Replacements in a nanobody against a condensin subunit 1 domain

The target is Condensin complex subunit 1 C-terminal domain-containing protein, from Gnathostomata.

Target sequence: MPQPPAPPPGATAIVYADLIPDLIMKLRTELDEIQELILKTLHFCLLVDTKHALHAEGISVLKTKLKHSSALIRSLAAQALIDISVPLEGKNKVCEEKVIPILVELLSDPESEVRASAAGALMFATITTQGE

Starting nanobody, numbered sequentially along the chain: QVQLQESGGGLVQAGGSLRLSCTASGRTFNIVLMGWFRQAPGKEREFVATVVVSKGNTDYADSVKGRFTISRDNAKNTVYLQMNSLKPEDTAVYYCAALALNEEDENRASLYWGQGTQVTVSS

Predicted structure:
Amino acid sequence: MPQPPAPPPGATAIVYADLIPDLIMKLRTELDEIQELILKTLHFCLLVDTKHALHAEGISVLKTKLKHSSALIRSLAAQALIDISVPLEGKNKVCEEKVIPILVELLSDPESEVRASAAGALMFATITTQGE
Amino acid sequence: QVQLQESGGGLVQAGGSLRLSCTASGRTFNIVLMGWFRQAPGKEREFVATVVVSKGNTDYADSVKGRFTISRDNAKNTVYLQMNSLKPEDTAVYYCAALALNEEDENRASLYWGQGTQVTVSS
């Protein structure tokens, strides 16, 4: 059962240590309103811990939400991909899961929020070590 | 491969203005995003502004909204950052960035950086 976001410092240790894999699992099958709440909650959880989501197929599930009919869900999924791509493991997994072409398509999305979030996700997923 | 050349940095009094330029050269046809980041001493590099090449839409960090404007000259492969109402907190090295898709592997993209230009805002 997704919950409204708690204040970040008070919720972080308890919620994400035990619930991140459950949130990823529920994201697959819940009604759209619940998916929105789950994605908003994941944003706060992923600011603190990305490993549990990465190990629960989080990128694969988020990828499927980038093509959702709801622009809000597409935007929230792209935002979660920004968060999960901060560590190098996340950057590598986004490339391995073939998310980049979908994010590029979203740069032409009709909704400005989706375009902005897709741009952010691409920049975090592709930070290279070879330019100066 | 893409090369980025910044210009326009310098020393300015608080409340003043500067305009940064960044010109892309090389294989620029696959560039999909251009933008600016900055890094102050002892801090991580942070996002400032981006522009999407195809549609021209822009995005800004909250700390610079209303004061900074990013724009692009399509004909010159150049982006600009107009910085108004500068504050000492804006002091940083400003980096131009460009995101380009890989021609041979659609699952990869590269982020290119310029060398950086120093902006110093004195009180």
């Amino acid at each position: 059962m997704p919950q409204p976001p708690a204040p970040p410092p008070g919720a972080t240790a308890i919620v994400y240590a035990d619930l991140i894999p459950d949130l990823i699992m529920k994201l697959r099958t819940e009604l759209d309103e619940i998916q929105e709440l789950i994605l908003k909650t994941l944003h706060f959880c992923l600011l603190v811990d990305t490993k549990h989501a990465l190990h629960a197929e989080g990128i694969s599930v988020l990828k499927t939400k980038l093509k959702h009919s709801s622009a809000l869900i597409r935007s929230l999924a792209a935002q979660a991909l920004i968060d999960i791509s901060v560590p190098l493991e996340g950057k590598n997994k986004v490339c391995e899961e073939k998310v980049i072409p979908i994010l590029v398509e979203l740069l032409s999305d009709p909704e400005s929020e989706v375009r902005a979030s897709a741009a952010g996700a691409l920049m975090f997923a592709t930070i290279t070590t070879q330019g100066e | 491969q893409v090369q980025l050349q910044e210009s326009g940095g310098g020393l300015v009094q608080a409340g003043g203005s500067l305009r940064l330029s960044c010109t892309a050269s090389g294989r620029t046809f696959n560039i999909v995003l251009m933008g600016w980041f900055r890094q102050a001493p002892g801090k991580e590099r942070e996002f400032v502004a981006t522009v999407v090449v195809s549609k021209g839409n822009t995005d800004y960090a909250d700390s610079v909204k209303g004061r900074f404007t990013i724009s692009r000259d399509n004909a010159k492969n150049t982006v600009y950052l107009q910085m108004n109402s500068l504050k000492p907190e804006d002091t940083a090295v400003y980096y131009c960035a460009a995101l380009a898709l890989n021609e041979e592997d659609e699952n990869r993209a590269s982020l290119y950086w310029g060398q950086g230009t120093q902006v110093t805002v004195s009180s």

All structures and binding effects here are computed predictions, not laboratory measurements.

Problem: Evaluate how p.Leu111Phe, in CDR3, affects the starting binder.

Solution: It is predicted to bind far better and becomes the best design so far. Leucine only grazes target Met123, Thr126, Ile127 and Thr128, whereas phenylalanine rests against Met123, a plausible fit of aromatic ring to greasy, sulfur-containing side chain. CDR2 may contribute too: binder Asn57 gains packing and a hydrogen bond with target Ser108, and binder Asp59 forms a salt bridge with target Arg115.

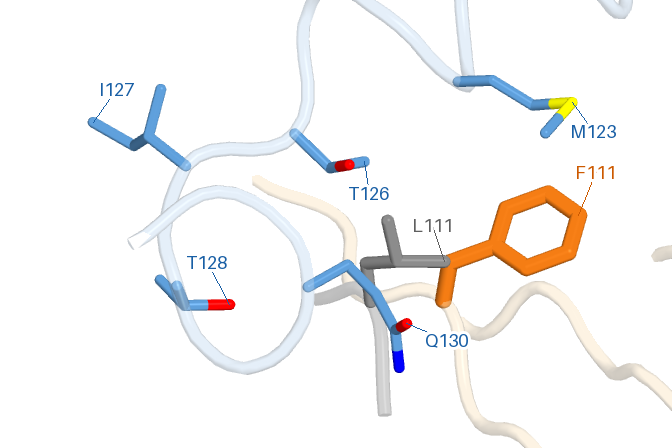
p.Leu111Phe near Met123, Thr126 and Ile127, with the old side chain gray, the new one orange and target residues blue. Each close-up shows one of several predicted models, with close polar atoms joined by dashes; the text counts only contacts that most of the models share.

Problem: If we make p.Ser110Thr in CDR3, do we lose affinity?

Solution: Yes, predicted affinity falls, so serine stays. Serine skims target Thr126, and threonine's extra methyl group adds just a brush with Ile127. Binder Asp59 also gains packing against target Arg115. These contacts do not explain the loss.

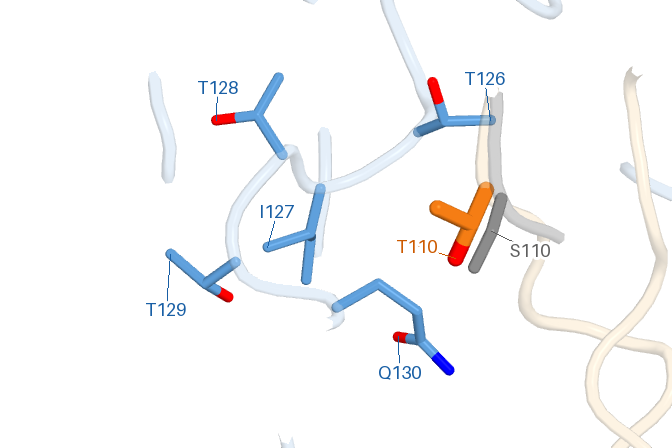
p.Ser110Thr near target Thr126 and Ile127.

Problem: True or false: p.Asp59Gly, in CDR2, would boost affinity for the target.

Solution: False; computed affinity drops sharply, and aspartate is kept. Its negative charge pairs with target Arg115, which glycine cannot do. The variant has no reliably modelled binding position, so blaming the missing salt bridge remains an inference.

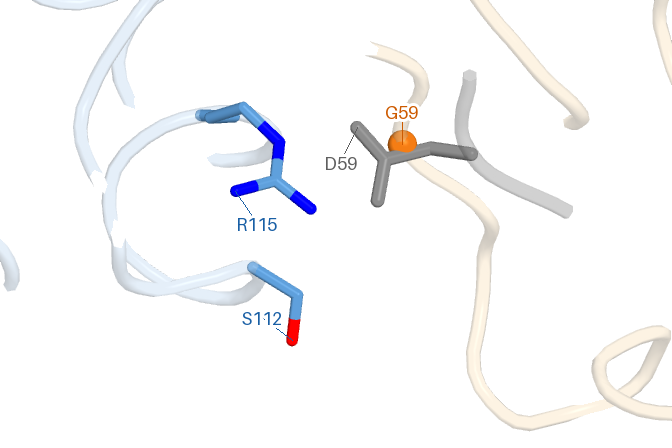
p.Asp59Gly near target Ser112 and Arg115.

Problem: Say whether p.Asn57Leu, in CDR2, raises binding.

Solution: It doesn't; it lowers predicted binding and is dropped. Asparagine lies against target Ser108 and hydrogen-bonds to both that residue and the Leu107 backbone. Leucine keeps the packing but has no polar group, so it apparently gives up the bonds without enough in return. Binder Val32 also parts from target Val104.

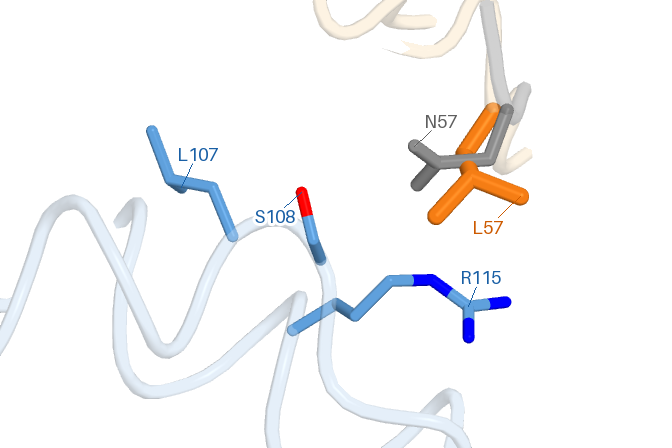
p.Asn57Leu beside target Leu107, Ser108 and Arg115.

Problem: Tighter or looser binding after p.Phe111Met in CDR3?

Solution: Much looser in the model, so phenylalanine remains. Methionine still meets target Met123, but the binder shifts. Its Asn57 trades target Ser108 for Arg115, its Val32 leaves Val104, and its Leu99 gains Thr126. Since leucine also fares worse here, a rigid ring may seat the binder better than a flexible chain.

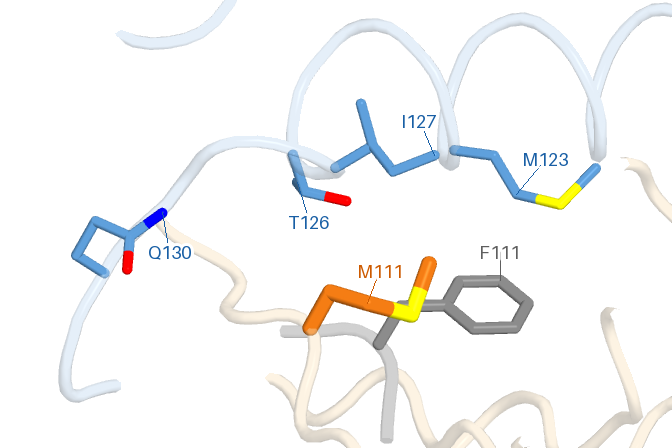
p.Phe111Met near target Met123, Thr126 and Ile127.

Problem: Evaluate how p.Asn57Ser affects this binder compared with the best design so far.

Solution: It probably underperforms by a wide predicted margin and is discarded. Serine is polar but seems too short: asparagine's links to target Leu107 and Ser108 disappear, and no lasting contact replaces them. New packing between binder Leu99 and target Thr126 evidently cannot compensate.

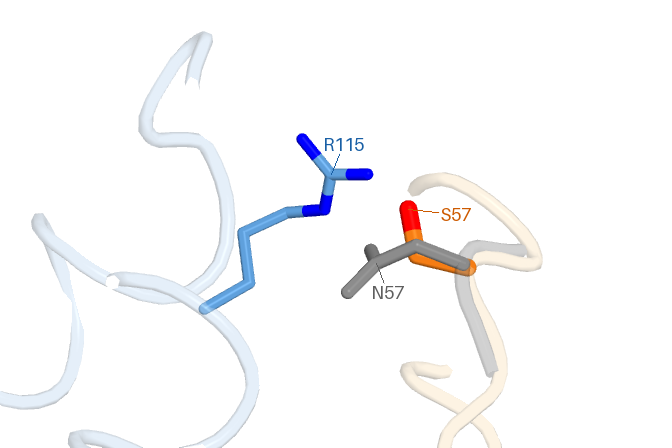
p.Asn57Ser near target Arg115, with the old binder overlaid on the new pose.

Problem: If we make p.Lys55Gly in CDR2, do we lose affinity?

Solution: Yes, modelled affinity falls steeply, so lysine stays. Lysine leans on target Ser108, while glycine makes no stable contact. The binder moves, losing Asn57's hydrogen bonds and Leu33's contact with target Leu107, though gaining packing on target Arg115, Thr126 and Ile127. The long side chain may help hold CDR2 in place.

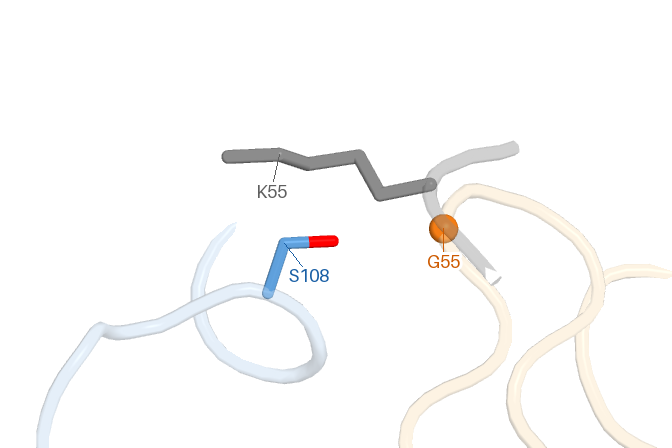
p.Lys55Gly beside target Ser108.

Problem: True or false: p.Leu101Val, in CDR3, would boost affinity.

Solution: False; predicted affinity goes down, and leucine is retained. Leucine lightly touches target Ile100 and Val104, while the shorter valine brushes only Val104. The cost may be largely indirect: binder Asn57 gives up target Leu107 and Ser108 for Arg115, although binder Ser54 gains a hydrogen bond to Ser108.

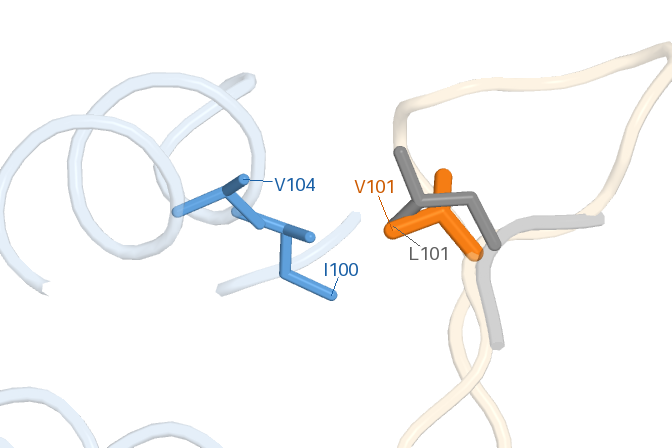
p.Leu101Val near target Ile100 and Val104.

Problem: Say whether p.Asp59Trp raises binding.

Solution: It doesn't; computed binding is far lower, so Asp59 stays. Tryptophan exchanges the salt bridge to target Arg115 for packing on Ala116, Ala119 and Gly120. The binder repositions, gaining contacts with target Met123 and Thr126 but losing Asn57's hydrogen bonds and Val32's hold on target Val104. Extra nonpolar surface seems a poor trade for the original charge pairing and seating.

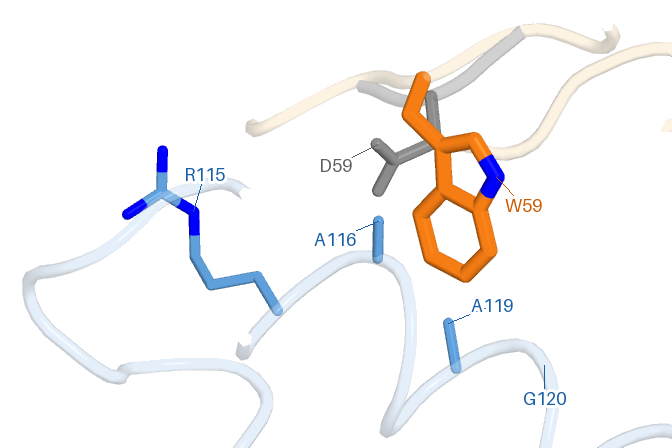
p.Asp59Trp near target Arg115, Ala116, Ala119 and Gly120, with the old binder overlaid on the new pose.

Problem: Tighter or looser binding after p.Leu33Ile in CDR1?

Solution: Neither, really: predicted binding is about level, and the design keeps leucine. Both isomers pack against target Leu107, suggesting that this hydrophobic contact tolerates either branching pattern.

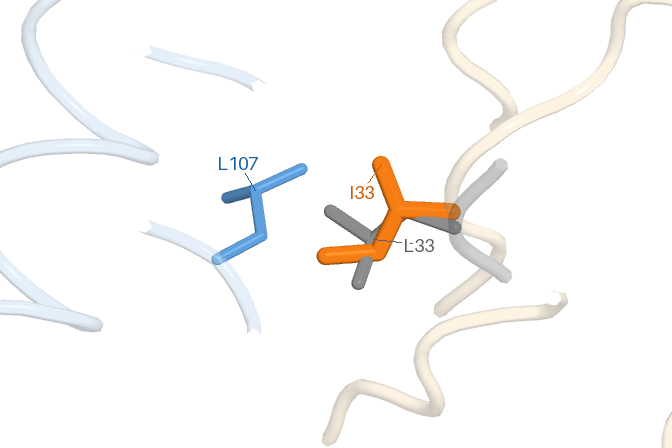
p.Leu33Ile beside target Leu107.

Problem: Evaluate how p.Asn57Phe affects this binder compared with the best design so far.

Solution: It is expected to outperform that design and is carried forward. Phenylalanine forfeits asparagine's hydrogen bonds but spans target Ser108 and Arg115. A flat ring can lie favorably against arginine, which may explain its advantage over leucine. Binder Leu33 gains target Ala119, and binder Leu99 and Phe111 gain Thr126. The improvement comes despite losing the Val32 contact with target Val104 and the Asp59 salt bridge, so that bridge is not indispensable.

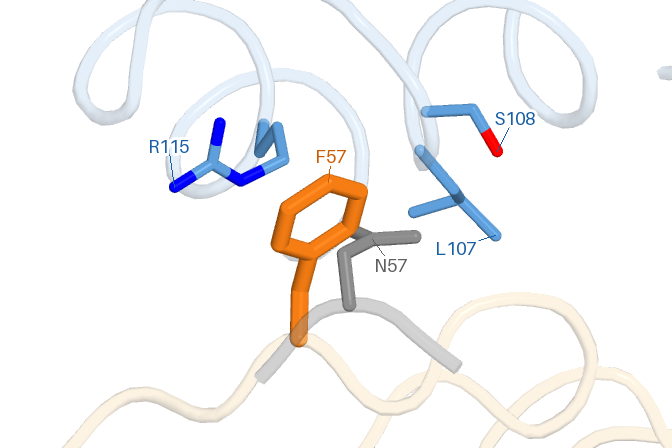
p.Asn57Phe beside target Leu107, Ser108 and Arg115.

Problem: If we make p.Lys55Thr, do we lose affinity?

Solution: Yes, predicted affinity falls heavily, and lysine stays. In this design lysine only skims target Ser108, and threonine similarly skims Leu107 and Ser108. Binder Ala109 loses target Ile100. Such small changes hardly explain the drop, though the glycine result also suggests that lysine's length or charge matters.

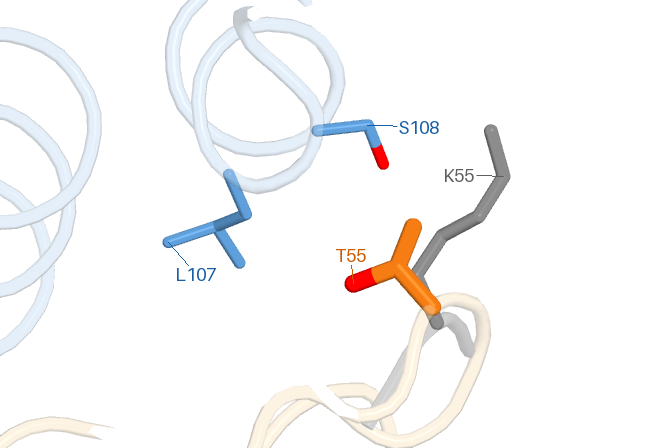
p.Lys55Thr near target Leu107 and Ser108.

Problem: True or false: p.Phe57Gln would boost affinity.

Solution: False; modelled affinity goes down, so the ring stays. Glutamine keeps contact with target Arg115 but not Ser108. The binder shifts and recovers the Asp59 salt bridge, yet its Leu33, Leu101 and Phe111 lose target Ala119, Val104 and Thr126, respectively. The ring seems to support packing well beyond its own neighbors.

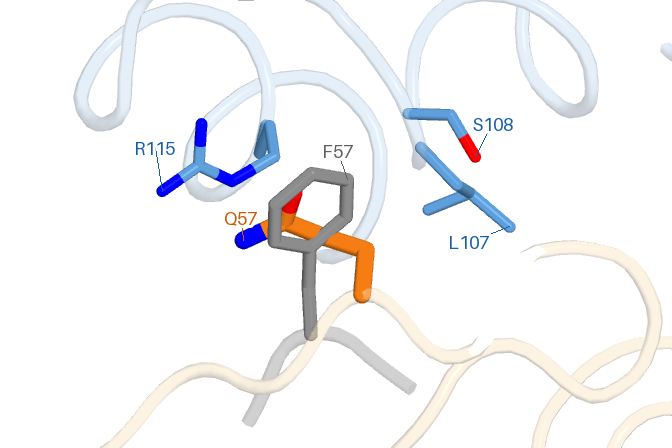
p.Phe57Gln beside target Leu107, Ser108 and Arg115.

Problem: Say whether p.Leu99Ile, in CDR3, raises binding.

Solution: It does in the prediction, giving a new best design so far. Leucine packs on target Leu122 and Thr126, whereas isoleucine packs on Leu122 and Met123. Branching nearer the backbone may suit this more hydrophobic pair. Binder Phe47 also reaches Met123, Val32 regains target Val104 and Ser54 hydrogen-bonds to target Ser108, while binder Ala109 leaves target Ile100.

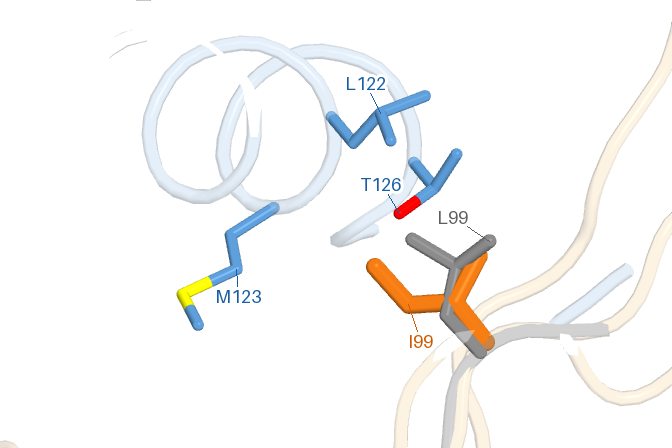
p.Leu99Ile near target Leu122, Met123 and Thr126.

Problem: Tighter or looser binding after p.Phe57Asn?

Solution: Far looser, by prediction, so phenylalanine is kept. The restored asparagine touches target Arg115 without recovering its earlier hydrogen bonds. The Asp59 salt bridge and Leu33's contact with target Leu107 return, but binder Phe47 and Ile99 lose target Met123, and binder Ser54 loses its bond to Ser108. The benefit of Ile99 may therefore depend on the ring at position 57.

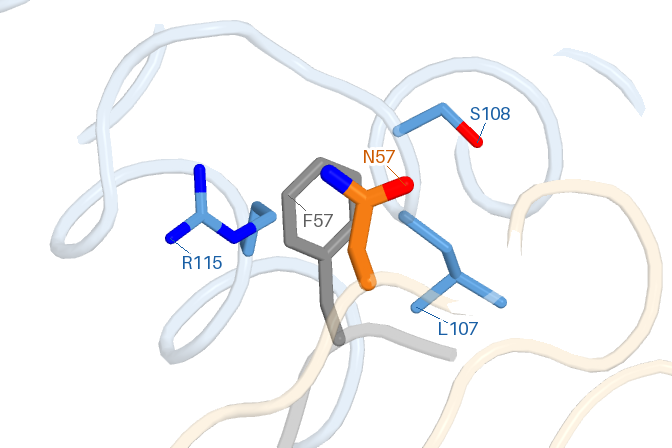
p.Phe57Asn beside target Leu107, Ser108 and Arg115.

The best design overall is p.Asn57Phe+p.Leu99Ile+p.Leu111Phe, from rounds 11, 14 and 1. It has a confidently modelled interface and is predicted to bind far better than the starting nanobody.

Final sequence: QVQLQESGGGLVQAGGSLRLSCTASGRTFNIVLMGWFRQAPGKEREFVATVVVSKGFTDYADSVKGRFTISRDNAKNTVYLQMNSLKPEDTAVYYCAAIALNEEDENRASFYWGQGTQVTVSS

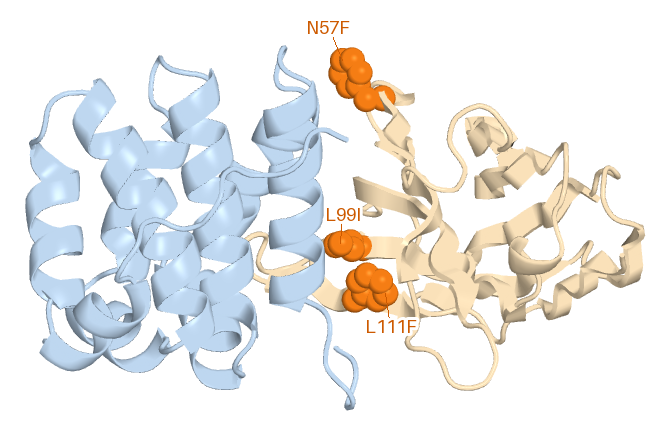
The whole final complex, with the target pale blue, the binder pale orange and the side chains that differ from the start as orange spheres.

The predictions favor hydrophobic cover over this largely helical site. Target Met123 is the hub, met by binder framework residues Phe37 and Phe47 and by Ile99 and Phe111 of CDR3. Position 111 does best with an aromatic ring, and position 99 with isoleucine rather than leucine. A second ring, binder Phe57, spans target Ser108 and Arg115 and beats every polar or aliphatic alternative tried.

Around these, binder Val32, Val52 and Leu101 cover the target's Val104 and Leu107, and binder position 33 accepts leucine or isoleucine. Binder Ser54 hydrogen-bonds to target Ser108, while binder Glu106 and Asn107 rest on target Pro101.

The predictions also favor keeping binder Lys55, Asp59, Leu101 and Ser110, although Asp59 is tested only before Phe57 arrives. They argue against shortening the side chains at 55 or 101, putting glycine or tryptophan at 59, adding a branch at 110, and giving up either new ring, even when a salt bridge returns in exchange.